Side-chain substitutions in a minibinder against a ScaI family endonuclease

The target was a ScaI family restriction endonuclease from Acinetobacter: MSPYFNKPVCEWQNITDNLISQHPLTLQNIHDAVFRAWNNVWTTVIGGQNGYRLIDASPLPPAQVIGYLLEMLVAQEINLTDSRFIWGQGSQKDIHCVPDDSFSIEMKTSGQLGYKIFGNRSYGQTGVTGKKDKSGFYITVNYYDTTITLIRFGWIDSSDWTSQTASTGQAATLSNEAYAHKLKTIHGLYMLKAPVQIVSGIGPSLIPELHQLGIFTIEDLFNKQSQLNTKKLINAHLKAYELYGYLLQP

The starting design was a 65-residue minibinder: MTKKQAKPILLLLYVSSVLKGINPTQEEMDQVEVVVLEYMEENPDSDDWEKDFEEIAKRVEERLK

A model of the two together, with the target as the first chain:
């Protein structure tokens, strides 16, 4: 049964916090596992020492490849922290908790700039008898190029997945309320390394001007504040500060 | 065929391509994923990985012509 059943949306954040607090893995455990795994993704060489280096790929490897490698390597890193968690086999979730499957974790990785994650069309059809239940704990990772931009942990109902029209396998995404209340952001300085385009309120017409100033990341925007001499540039800084400024405080 | 069987097939197809000097684009790999998903829906109970891989590879070649 969903922990959110018959609960108003205003209570959902507290329910999510409680679920996370009861999980054997801490947000710090997940953060560290994801970043160790991310480092291992980009040091991968197909064919050994003189082989094909993923970091040198042009174009960069597709999100299906990056996501699979990251998810498997996160499970490996988590296993080193807590041996009850293993890379799932068969019908198990991605990160299977051996003694208690209620703590098993599904992973979703997206290479699209932003906060959305995607599932195939089976995610929009969950709850049919004999079909795998999509409800449970999730680790979600968003990245762009070679930079992680957002890591979240939470508990998602099968019914939170909504169908979308797609010509690709990305046929489902989460409801707005699930993104807002059922996934907790794992905060950290890594978020400042995100491309400045991720900031809501910084429109595409401003990006070339920011790039001319050497401002490519949120961190660049904060470090070069004194070079922002137009209303548009000052407003861009204010928008970024509103969203990310808390990360600058000790 | 399950998701656990399908994901390694995607990785293997990528590895095979780059070893031939062909770097698939995101758009091309999206099409490969569609082929894999279609195969999974047609063959939900298949457990013969070698047969599944060979058929998927054939369909991918046709899709990307």

The site centred on target residues Pro62, Gln64, Val65, Tyr68 and Leu69, flanked by Ile46 and Tyr52 and by polar residues such as Glu71, Asp94, Lys108 and Arg121. The binder covered it with two helices and their connecting loop. Every structure and binding outcome here was computed, and nothing was measured. Each variant was made from the best design so far, called the current lead.

The first variant combined L11H and Y14V in helix 1. Leu11 had rested against target Tyr68 and Leu69, and Tyr14 against target Pro61, Pro62 and Val65. For this variant, predicted affinity fell sharply relative to the start. It could not be placed reliably on the target. A polar histidine and a smaller valine may each have spoiled hydrophobic packing, but their effects could not be separated.

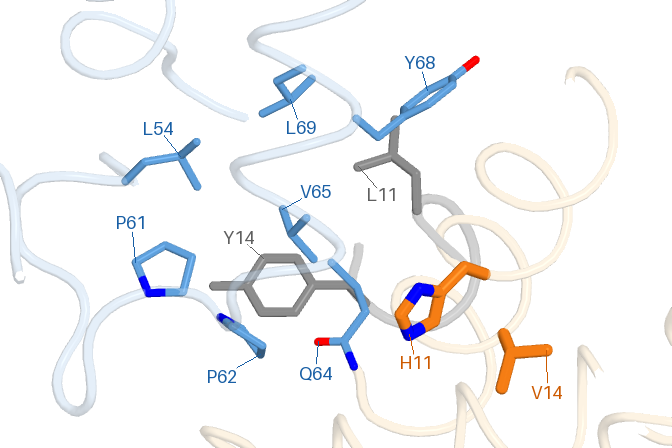
L11H and Y14V overlaid on the earlier pose near target Pro62, Val65 and Tyr68, with old side chains gray, new ones orange and target residues blue. Throughout, dashed lines are the polar contacts of just the one model drawn; the text counts only contacts that most of the models share.

V18W replaced a helix 1 valine that lay against target Tyr52. As a result, much predicted affinity was lost. No dependable binding arrangement emerged, perhaps because the indole was too bulky for the space.

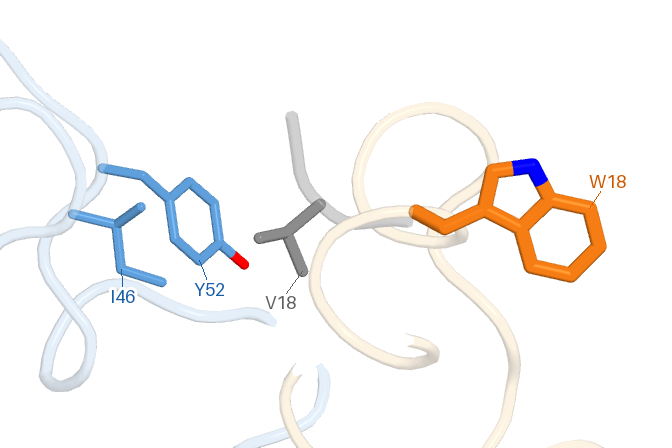
V18W overlaid on the earlier pose beside target Ile46 and Tyr52.

K4T and V18L came together in helix 1. Lys4 had touched target Gly90 and formed a salt bridge with Asp94, while Val18 met target Tyr52. This variant was predicted to be a far weaker binder than the start. Its placement was uncertain, and the lost charge, the longer leucine or both could have been responsible.

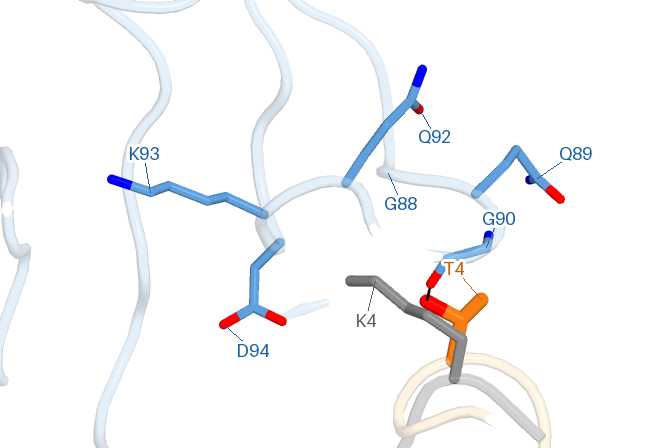
K4T near target Gly90 and Asp94.

M29S changed a helix 2 methionine that lay across target Pro62 and Gln64. Computed affinity fell steeply, and the complex could not be modelled with confidence. Serine was probably too short and polar to cover that surface.

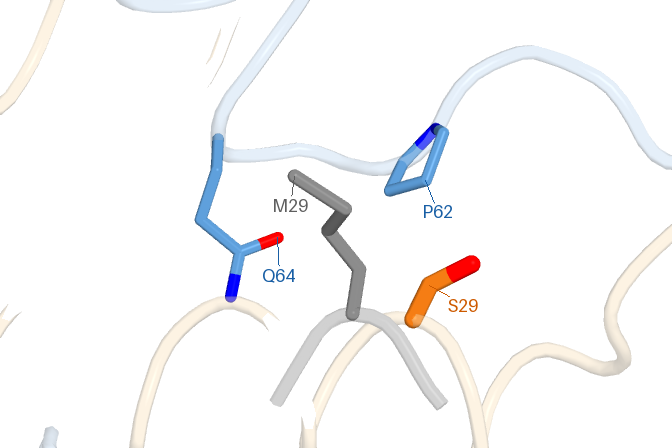
M29S overlaid on the earlier pose beside target Pro62 and Gln64.

L11F put an aromatic ring where the binder's leucine had met target Tyr68 and Leu69. Predicted affinity was gained, and the variant became the current lead. Phe11 lay against target Val65 and Tyr68, and binder Asn23 picked up packing against target Tyr52. The broader side chain probably filled this hydrophobic patch better.

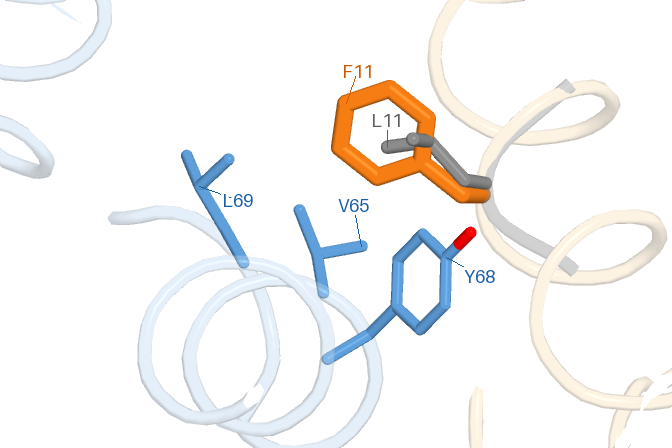
L11F among target Val65, Tyr68 and Leu69.

V18L, now alone, lengthened the binder side chain facing target Tyr52. Built from the current lead, this variant was the weaker binder in the prediction. Leu18 only grazed target Ile46 and Tyr52, and binder Leu19, Asn23 and Met29 lost packing, although Asn23 gained a hydrogen bond to the backbone of target Pro59. Together with the tryptophan result, this suggested little room for anything larger than valine.

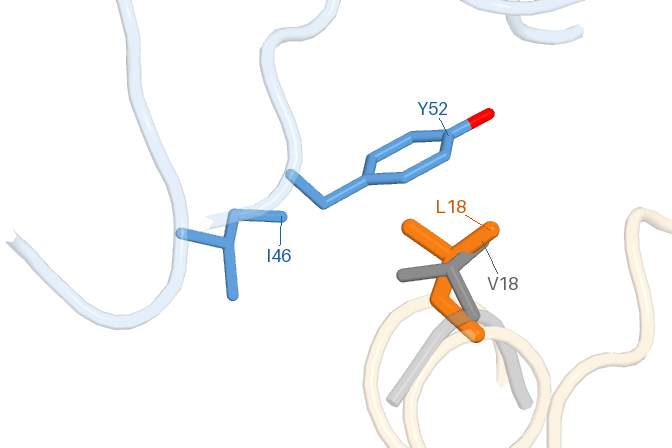
V18L beside target Ile46 and Tyr52.

L37G removed a helix 2 side chain that had contacted target Asn120 and Gly169. Modelled affinity fell relative to the current lead. Gly37 made no lasting contact, and binder Asn23 no longer packed against target Tyr52. Lost packing was the likely cause, possibly compounded by glycine's tendency to loosen helices.

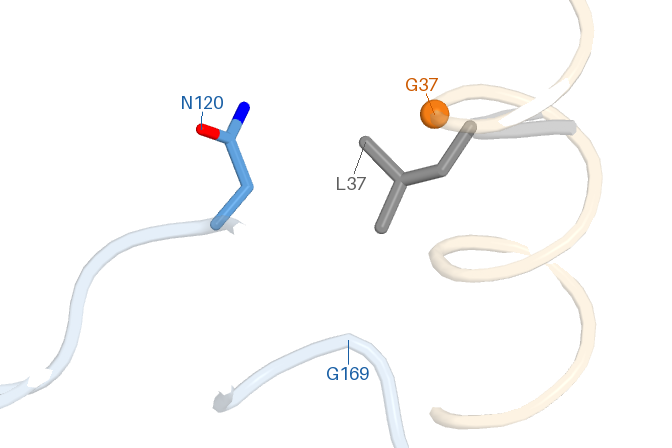
L37G near target Asn120 and Gly169.

V15R and E41D altered both helices. Val15 had touched target Ile46, and Glu41 had paired with target Arg121. As a result of the two substitutions, predicted affinity was gained, and both were carried forward. Arg15 still touched Ile46, Asp41 kept the salt bridge, and binder Tyr14 now reached target Ile46 too. That extra packing may have helped, but neither substitution could be credited alone.

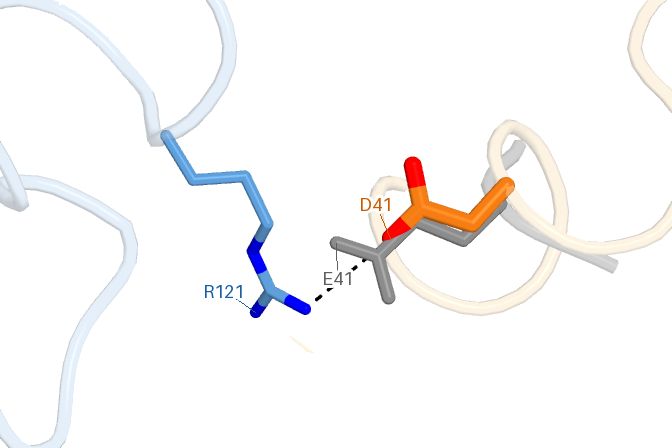
E41D beside target Arg121.

K3E reversed a charge early in helix 1. In the current lead, Lys3 had a salt bridge to target Glu106 and a hydrogen bond to Tyr123, and sat near the target's positive Lys108. The variant was predicted to be the stronger binder and took over as lead. Glu3 formed a salt bridge with target Lys108 and both hydrogen-bonded and packed with Tyr123, while binder Lys4 gained contact with target Gln89. Turning repulsion into attraction probably outweighed the lost Glu106 pairing.

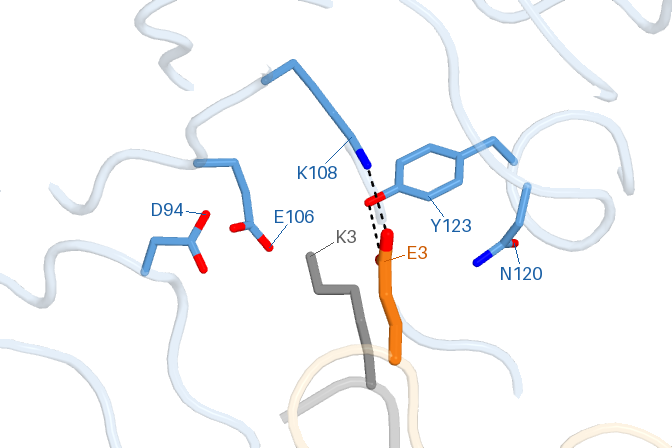
K3E among target Glu106, Lys108 and Tyr123.

F11T exchanged the binder ring that by now touched target Val65, Tyr68 and Leu69. For this variant, predicted affinity fell. Thr11 retained only Tyr68, and binder Glu3 traded target Lys108 and Tyr123 for Asn120, Ser122 and Lys134. Position 11 again appeared to need a large hydrophobic group.

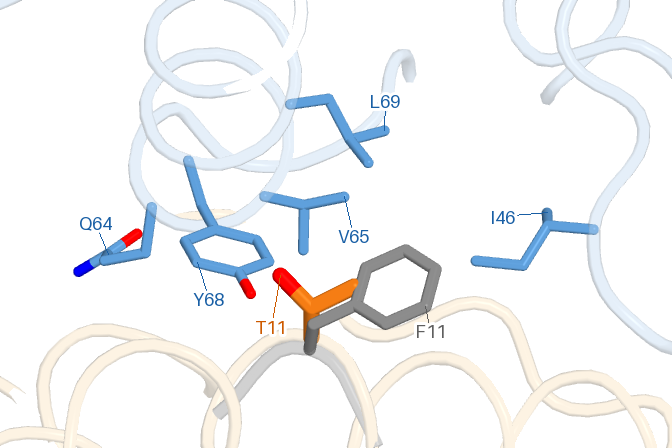
F11T among target Val65, Tyr68 and Leu69.

R15Y replaced the helix 1 arginine lying against target Ile46. As a result, computed affinity was lost. Tyr15 kept that contact, and binder Asn23 added a hydrogen bond to the backbone of target Pro59, so the contacts did not explain the decline.

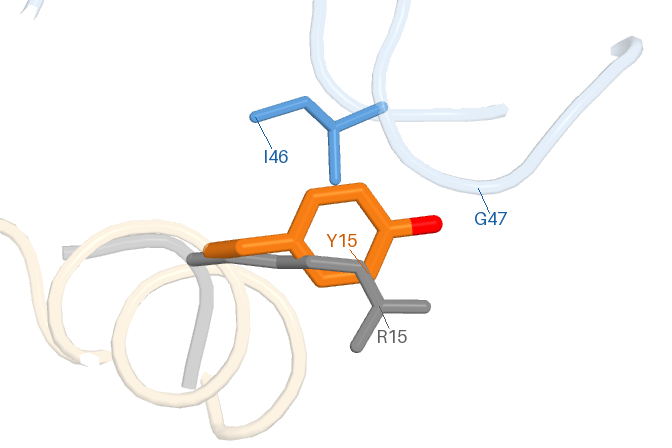
R15Y beside target Ile46 and Gly47.

Y14W enlarged the helix 1 ring spanning target Ile46, Pro61, Pro62 and Val65. The variant was modelled as neither stronger nor weaker, so Tyr14 stayed. Trp14 kept those contacts and also reached target Leu54, which suggested that tyrosine already covered the useful surface.

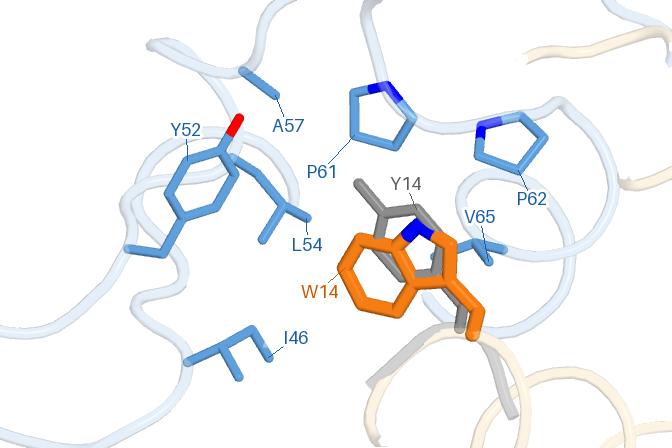
Y14W among target Ile46, Leu54, Pro61, Pro62 and Val65.

M29T returned to the binder methionine over target Pro62 and Gln64. Predicted affinity fell relative to the current lead. Thr29 touched both residues, and binder Leu19 gained contact with target Gly47, leaving no obvious missing interaction. Like serine, threonine may have covered the surface less fully than methionine.

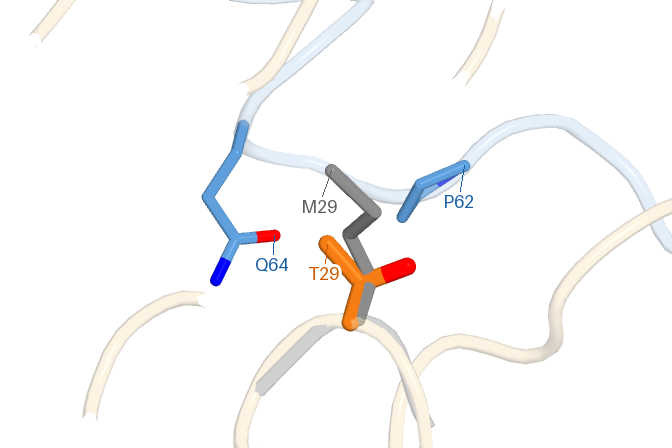
M29T beside target Pro62 and Gln64.

K7Q in helix 1 was paired with P24N in the loop. Lys7 had lain against target Tyr68 and formed a salt bridge with Glu71, close to Lys108; binder Pro24 had only brushed target Pro59 and Pro62. A great deal of predicted affinity was lost. Gln7 kept the packing without the salt bridge, Asn24 remained peripheral, and binder Glu3 left target Tyr123 while gaining Asn120 and Lys134. Either the missing charge pair or a more flexible loop could have contributed.

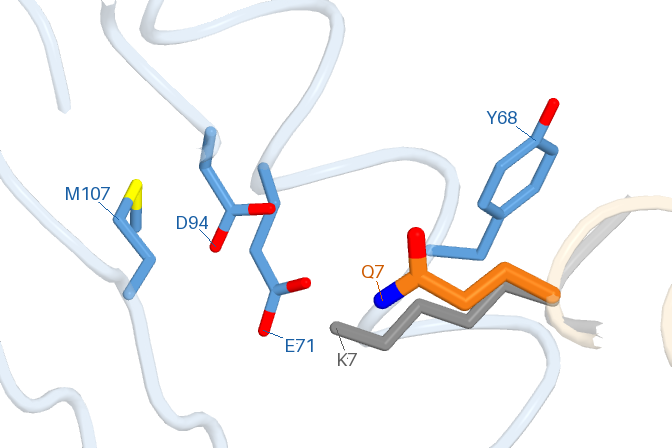
K7Q near target Tyr68 and Glu71.

K4L replaced the binder lysine that paired with target Asp94, touched Gly88 and Gln89, and hydrogen-bonded to the Gly88 backbone. This variant was expected to bind about as well as the current lead, which was retained. Leu4 nestled against target Trp87, Gly88 and Gln89, and binder Thr2 engaged target Gly90. These contacts apparently offset the lost polar interactions.

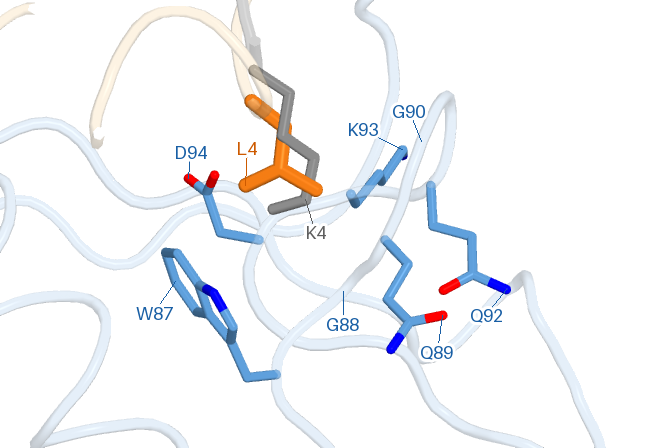
K4L among target Trp87, Gly88, Gln89 and Asp94.

Q31R changed a helix 2 glutamine that skimmed target Ser167. Predicted affinity stayed level, and the substitution was not kept. Arg31 found no stable partner, so this position probably contributed little to the interface.

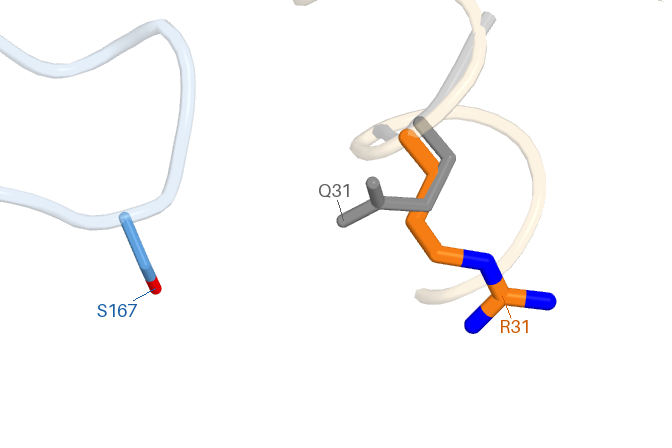
Q31R near target Ser167.

The best design overall carried K3E, L11F, V15R and E41D. Its interface was modelled with confidence, and it was predicted to bind far better than the start. Its sequence was: MTEKQAKPILFLLYRSSVLKGINPTQEEMDQVEVVVLEYMDENPDSDDWEKDFEEIAKRVEERLK

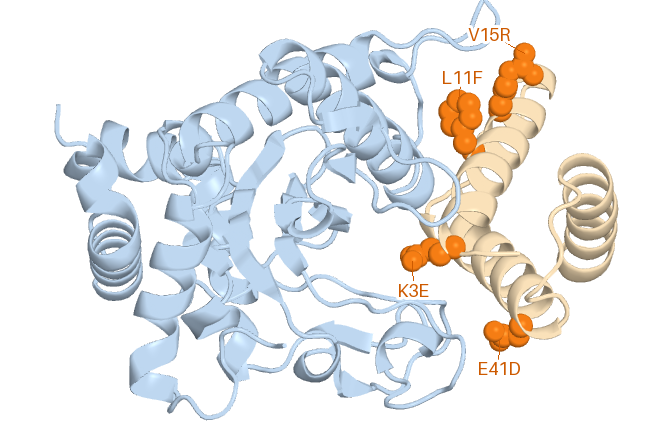
The final complex, with the target pale blue, the binder pale orange and side chains that differ from the start as orange spheres.

Against this target, the predictions favored a hydrophobic centre on binder helix 1: phenylalanine at 11 over target Val65, Tyr68 and Leu69, tyrosine or tryptophan at 14 over target Pro61 and Pro62, and a compact valine at 18 beside target Ile46 and Tyr52. On helix 2 they favored methionine at 29 and leucine at 37. Binder Gln26, Asp30 and Glu33 hydrogen-bonded to target Gln64 but were never varied.

Around that centre, the predictions favored complementary charges, most clearly glutamate at binder position 3 facing target Lys108. Lysine at 7 facing target Glu71 and aspartate at 41 facing target Arg121 fitted the same pattern, although both positions were changed only in pairs. Arginine suited position 15 better than tyrosine, while position 4 tolerated leucine and position 31 arginine. The changes to avoid were extra bulk at 18, small polar side chains at 11 or 29, glycine at 37, and the combined loss of binder Lys7 and Pro24.